Interviewer: The target is a DUF2384 domain-containing protein from Shewanella.

Target sequence: MCDGLELQRVLGLYYSKEEVIYVSSLLISWSSNSQEALNWLNKPIPAFEHMTAIEACEKGLSEHILTYLKQIENGGYA

Starting antibody Fv, each chain numbered sequentially: VH: EVQLVESGGGLVQPGGSLRLSCAASGFTISDYFTHWVRQAPGKGLEWVASIYADKGWTYYADSVKGRFTISADTSKNTAYLQMNSLRAEDTAVYYCARRDGYLGFLYWGQGTLVTVSS VL: DIQMTQSPSSLSASVGDRVTITCRASQSIYDYLAWYQQKPGKAPKLLIYSASSLQSGVPSRFSGSRSGTDFTLTISSLQPEDFATYYCQQSFGSPYTFGQGTKVEIK

Designer: Every structure and effect here comes from computational prediction, not measurement.

Interviewer: Is the VL Y96H mutant worse at binding than the starting design?

Designer: Yes, it is predicted to be far worse. In CDR-L3, Tyr96 hydrogen-bonds to the backbone of the target's Pro46 and rests against Pro46 and His50. Histidine probably lacks the reach to do both, and the mutant has no reliable modelled placement.

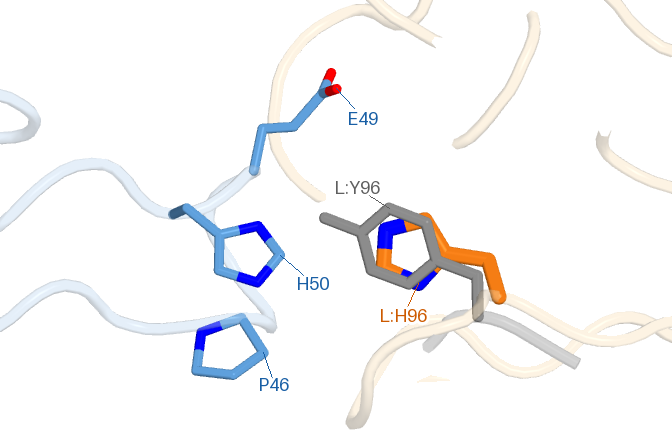
VL Y96H near Pro46, Glu49 and His50, with the old side chain gray, the new one orange and target residues blue. Only one of the repeated predictions is pictured each time, with dashes for its possible hydrogen bonds; only those that persist from model to model count as bonds in the text.

Interviewer: Does VL D31E give better affinity?

Designer: No, much poorer predicted affinity. Asp31 in CDR-L1 hydrogen-bonds to the target's Gln71. Glutamate keeps the charge, but its extra length may fit badly, and how the mutant docks is uncertain.

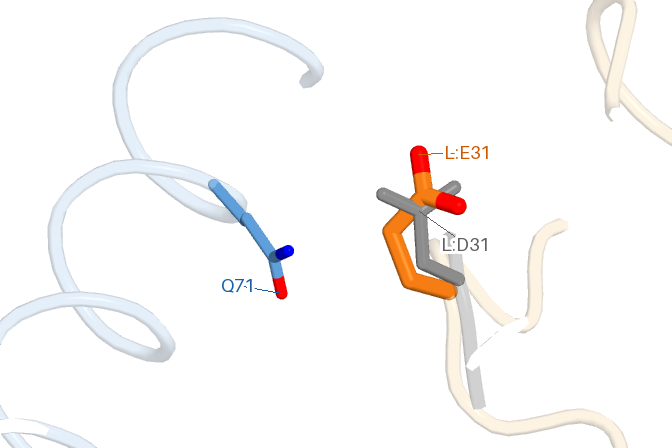
VL D31E beside the target's Gln71.

Interviewer: Is VL G93I better, worse or the same?

Designer: Far worse, by prediction, with no dependable binding geometry. Gly93 in CDR-L3 only grazes the target's Pro46, so lost contact explains little. A branched side chain may crowd the loop or restrict its backbone.

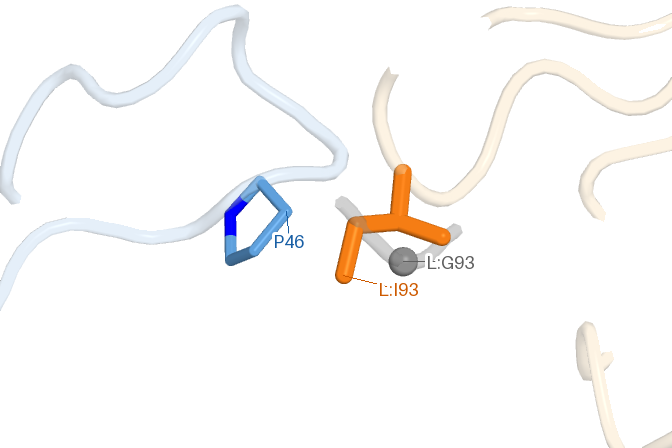
VL G93I beside the target's Pro46.

Interviewer: Will VL S94F let the binder engage more strongly?

Designer: No, much less strongly in the model. Ser94 in CDR-L3 lies against the target's Pro46 and His50 and hydrogen-bonds to the latter. Phenylalanine's bulky ring cannot make that bond, which may be why no clear arrangement emerges.

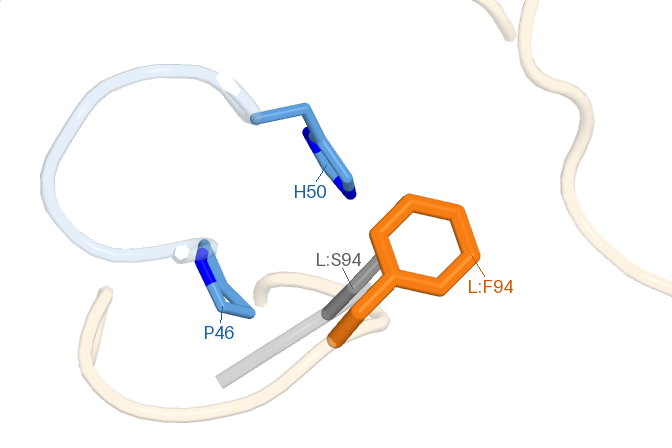
VL S94F with the target's Pro46 and His50.

Interviewer: I'm deciding whether to order VH R99Y. Does it bind better or worse?

Designer: Worse; predicted binding drops sharply. Arg99 in CDR-H3 hydrogen-bonds to the backbone of the target's Ala47 and lies along Glu49. Tyrosine removes a positive charge that plausibly suits this acidic neighbor, and its own contacts are unresolved.

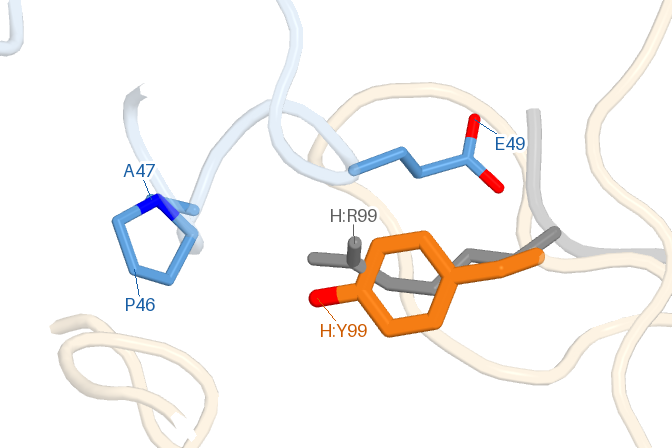
VH R99Y with the target's Pro46, Ala47 and Glu49.

Interviewer: If VL Y32L were built, would it beat the working design, which is still the starting one?

Designer: Probably not; it is predicted to fall far short. Tyr32 in CDR-L1 covers the target's Ala47 and Tyr68 and hydrogen-bonds to Gln71. Leucine offers neither the flat ring nor the hydroxyl, and the modelled complex becomes unreliable.

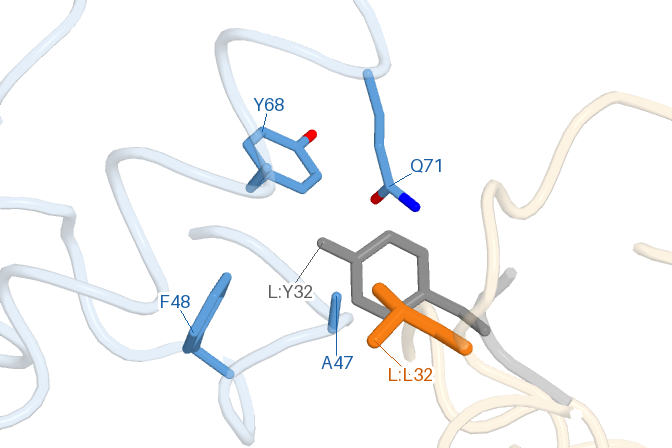
VL Y32L laid onto the earlier design's pose, with the target's Ala47, Phe48, Tyr68 and Gln71.

Interviewer: Is VL Y96Q a worse binder?

Designer: Yes, it is predicted to be worse, though less severely than histidine, and its placement is also doubtful. Glutamine can hydrogen-bond, but presumably cannot replace tyrosine's long ring against the target's Pro46 and His50.

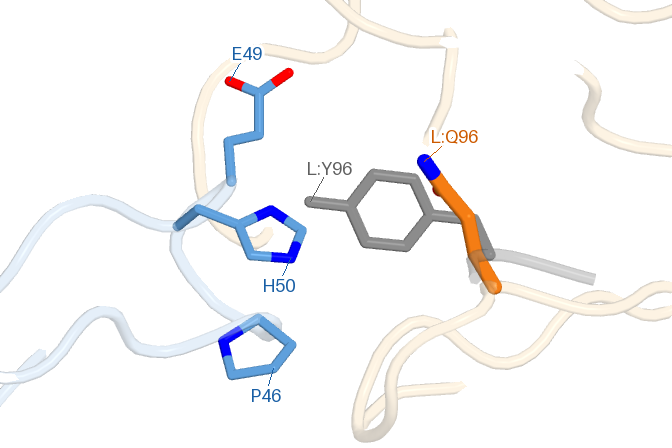
VL Y96Q with the target's Pro46, Glu49 and His50.

Interviewer: Does VL Y32G improve affinity?

Designer: No, expected affinity is far poorer, with no trustworthy docking. Glycine removes the side chain that meets the target's Ala47, Tyr68 and Gln71. Together with leucine, it suggests that tyrosine's shape and polar tip matter here.

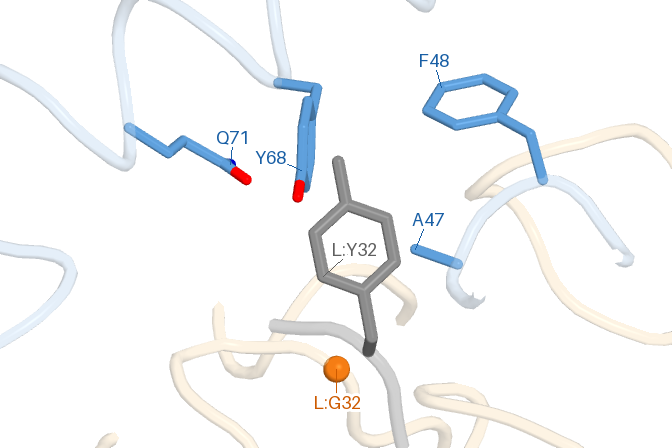
VL Y32G with the target's Ala47, Phe48, Tyr68 and Gln71.

Interviewer: How does VL Y30S compare?

Designer: It is computed to be much worse. Tyr30 in CDR-L1 spans the target's Gln71, Ile72 and Gly75, hydrogen-bonding to the Gly75 backbone. Serine keeps a hydroxyl but is probably too short to cover that patch, and the binding mode is left uncertain.

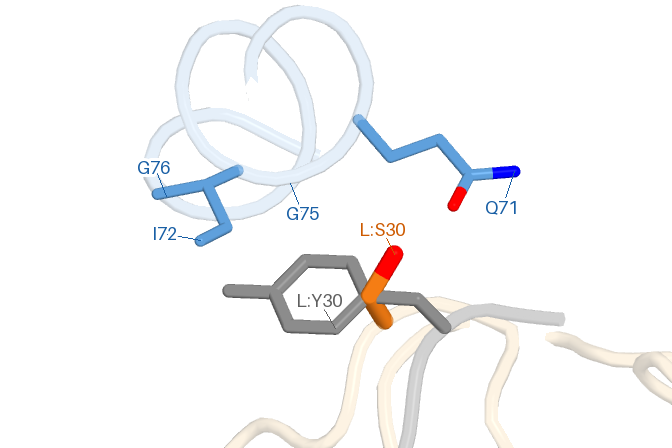
VL Y30S with the target's Gln71, Ile72, Gly75 and Gly76.

Interviewer: Will VL S94D make it engage more strongly?

Designer: Yes, more strongly in the prediction, so this becomes the working design. Asp94 keeps serine's contact with the target's Pro46 but loses the contact and hydrogen bond with His50. VH His35 also eases away from the target's Glu49, and VL Tyr96 from His50. These losses don't explain the gain, though a small acidic group may suit the nearby histidine.

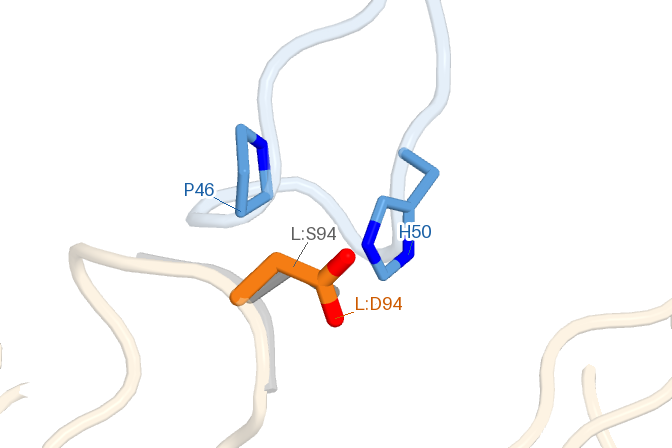
VL S94D with the target's Pro46 and His50.

Interviewer: If I order VH Y59A on that background, should I expect better or worse binding?

Designer: Worse; predicted binding falls steeply. Tyr59 in CDR-H2 leans on the target's His50. Alanine's methyl probably cannot replace that ring contact, and the mutant finds no convincing position.

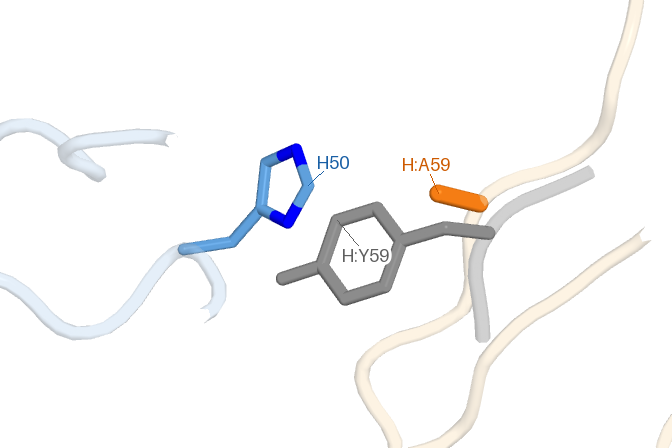
VH Y59A beside the target's His50.

Interviewer: Would VH Y102D, once built, beat the working design?

Designer: Most likely yes, by the prediction, and it is carried forward. Tyr102 in CDR-H3 touches the target's Phe48, Leu61 and His64, hydrogen-bonding to His64. Aspartate gives up Leu61 but keeps the rest, and its carboxylate may be a better partner for histidine. Meanwhile, VL Asp31 now bonds to the target's Gln71 through its backbone instead of its side chain, and VL Tyr32 loses its close fit against Gln71.

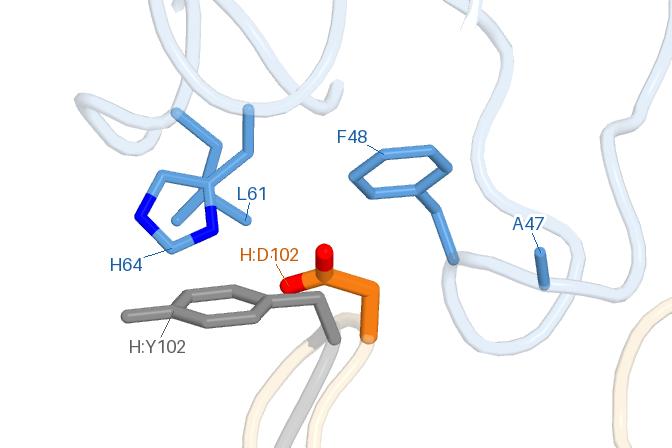
VH Y102D with the target's Ala47, Phe48, Leu61 and His64.

Interviewer: Is VL D94I worse than this new working design?

Designer: Yes, far worse as modelled, and it cannot be placed reliably. Isoleucine might seem a good match for the target's Pro46, which Asp94 touches. But like phenylalanine it is bulky and nonpolar, which this site apparently dislikes.

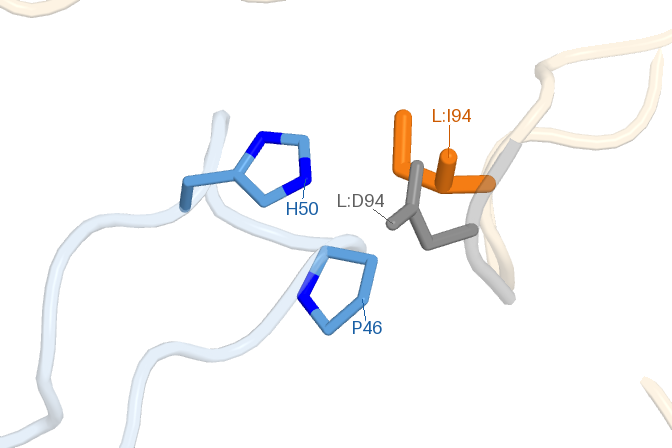
VL D94I with the target's Pro46 and His50.

Interviewer: Does VH D102S give better affinity?

Designer: No, much poorer predicted affinity. Serine still touches the target's Phe48 but loses His64, hydrogen bond included. The backbone bond from VH Gly101 to the target's Glu49 also goes, and VL Asp31 returns to a side-chain bond with Gln71. Tyrosine and aspartate both reach His64, so that link seems to matter more than being small.

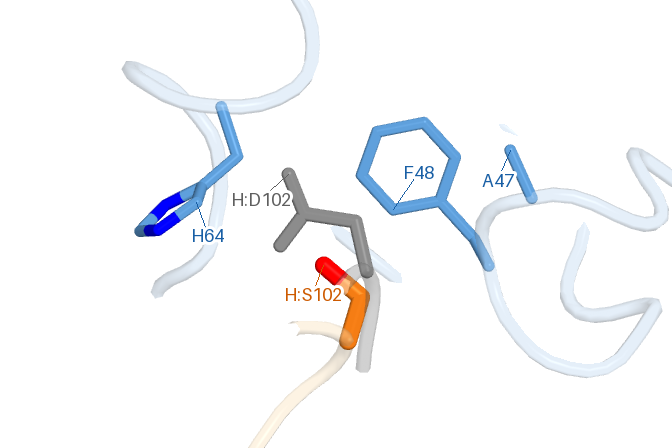
VH D102S with the target's Ala47, Phe48 and His64.

Interviewer: Is VL D94G better, worse or unchanged?

Designer: Much worse in the calculation, with an unsettled binding geometry. Glycine removes the side chain beside the target's Pro46 and may loosen the loop. Avoiding bulk is evidently not enough; the position seems to need a small polar group.

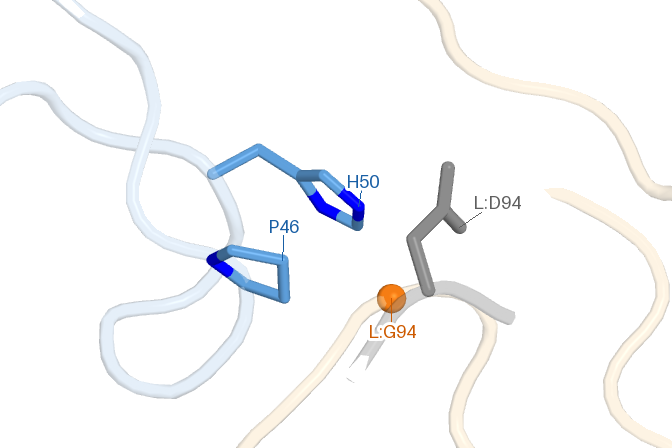
VL D94G laid onto the earlier design's pose, with the target's Pro46 and His50.

Interviewer: Will VH Y59G strengthen engagement?

Designer: No, it is predicted to weaken it greatly, leaving no credible docked structure. Like alanine, glycine removes the ring that meets the target's His50, which again suggests that contact is important.

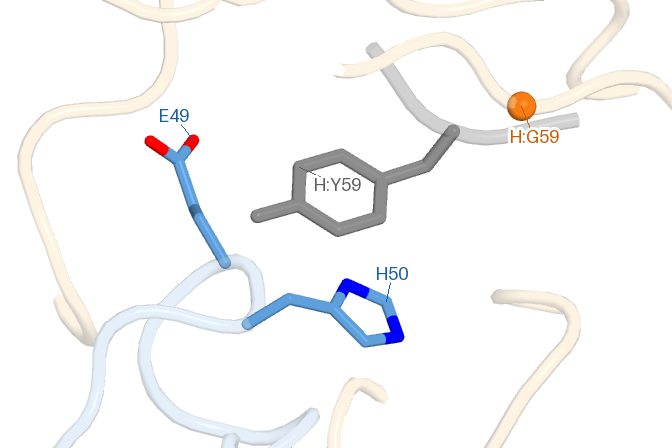
VH Y59G with the target's Glu49 and His50.

Interviewer: Suppose I order VH F33V. Better or worse?

Designer: Better; predicted binding improves, and the replacement joins the working design. Phe33 in CDR-H1 touches the target's Glu49 and Met51, while valine keeps only Glu49. But VH Tyr52 now meets Met51 and hydrogen-bonds to the target's Glu55, and framework VH Trp47 reaches His50. The smaller side chain may let these neighbors settle closer.

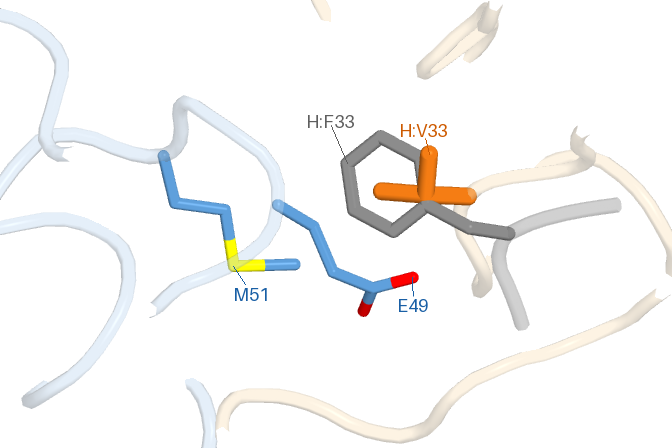
VH F33V with the target's Glu49 and Met51.

Interviewer: Assuming VL Y32H were built, would it beat that design?

Designer: Probably not; it is predicted to fall short. Histidine hydrogen-bonds to the target's Gln71 but loses tyrosine's contact with Ala47 and Tyr68. Hydrogen bonds also vanish from VL Asp31 to Gln71, VL Ser91 to Ala47, and VL Tyr96 to the Glu49 backbone. As leucine and glycine suggest too, the full tyrosine ring probably helps seat VL.

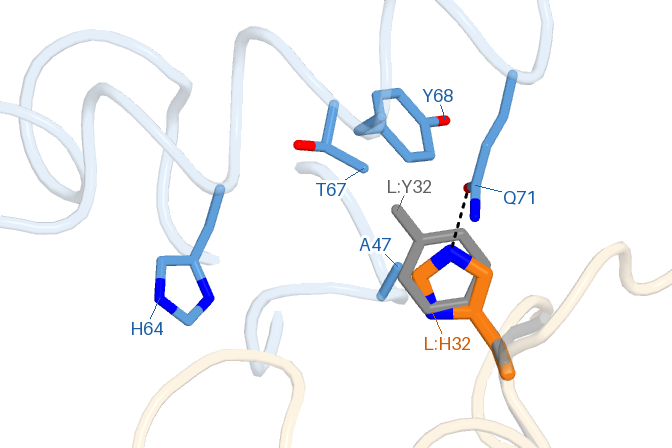
VL Y32H with the target's Ala47, His64, Thr67, Tyr68 and Gln71.

Interviewer: Which design is best overall?

Designer: The one combining VL S94D, VH Y102D and VH F33V. It is predicted to bind far better than the start, with a confidently modelled interface.

Its sequence: VH: EVQLVESGGGLVQPGGSLRLSCAASGFTISDYVTHWVRQAPGKGLEWVASIYADKGWTYYADSVKGRFTISADTSKNTAYLQMNSLRAEDTAVYYCARRDGDLGFLYWGQGTLVTVSS VL: DIQMTQSPSSLSASVGDRVTITCRASQSIYDYLAWYQQKPGKAPKLLIYSASSLQSGVPSRFSGSRSGTDFTLTISSLQPEDFATYYCQQSFGDPYTFGQGTKVEIK

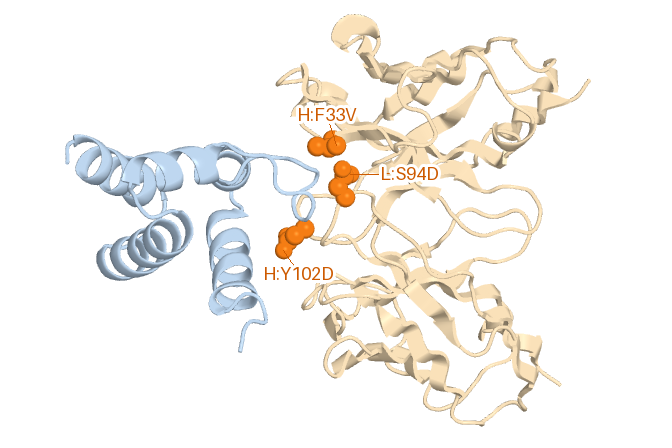
The whole final complex, with the target pale blue, the binder pale orange and the side chains that differ from the start as orange spheres.

Interviewer: So what does this target want from a binder?

Designer: Around its loop from Pro46 to Met51, the predictions favor tyrosines at VL 96 and VH 59, arginine at VH 99, and glycine at VL 93. VL 94 wants a small polar residue, preferably aspartate, which does hydrogen-bond to the target's His50 in the final model. At VH 33, compact valine is preferred to phenylalanine, apparently letting VH Tyr52 reach Met51 and Glu55.

Along the target's helix from His64 to Ile72, they favor a hydrogen-bond partner for His64 at VH 102, with aspartate the best of those tried, plus tyrosines at VL 30 and 32 and aspartate at VL 31.

They argue against shrinking those tyrosines, swapping VH Arg99 for tyrosine, lengthening VL Asp31, adding nonpolar bulk at VL 93 or 94, and cutting VL 94 to glycine or VH 102 to serine.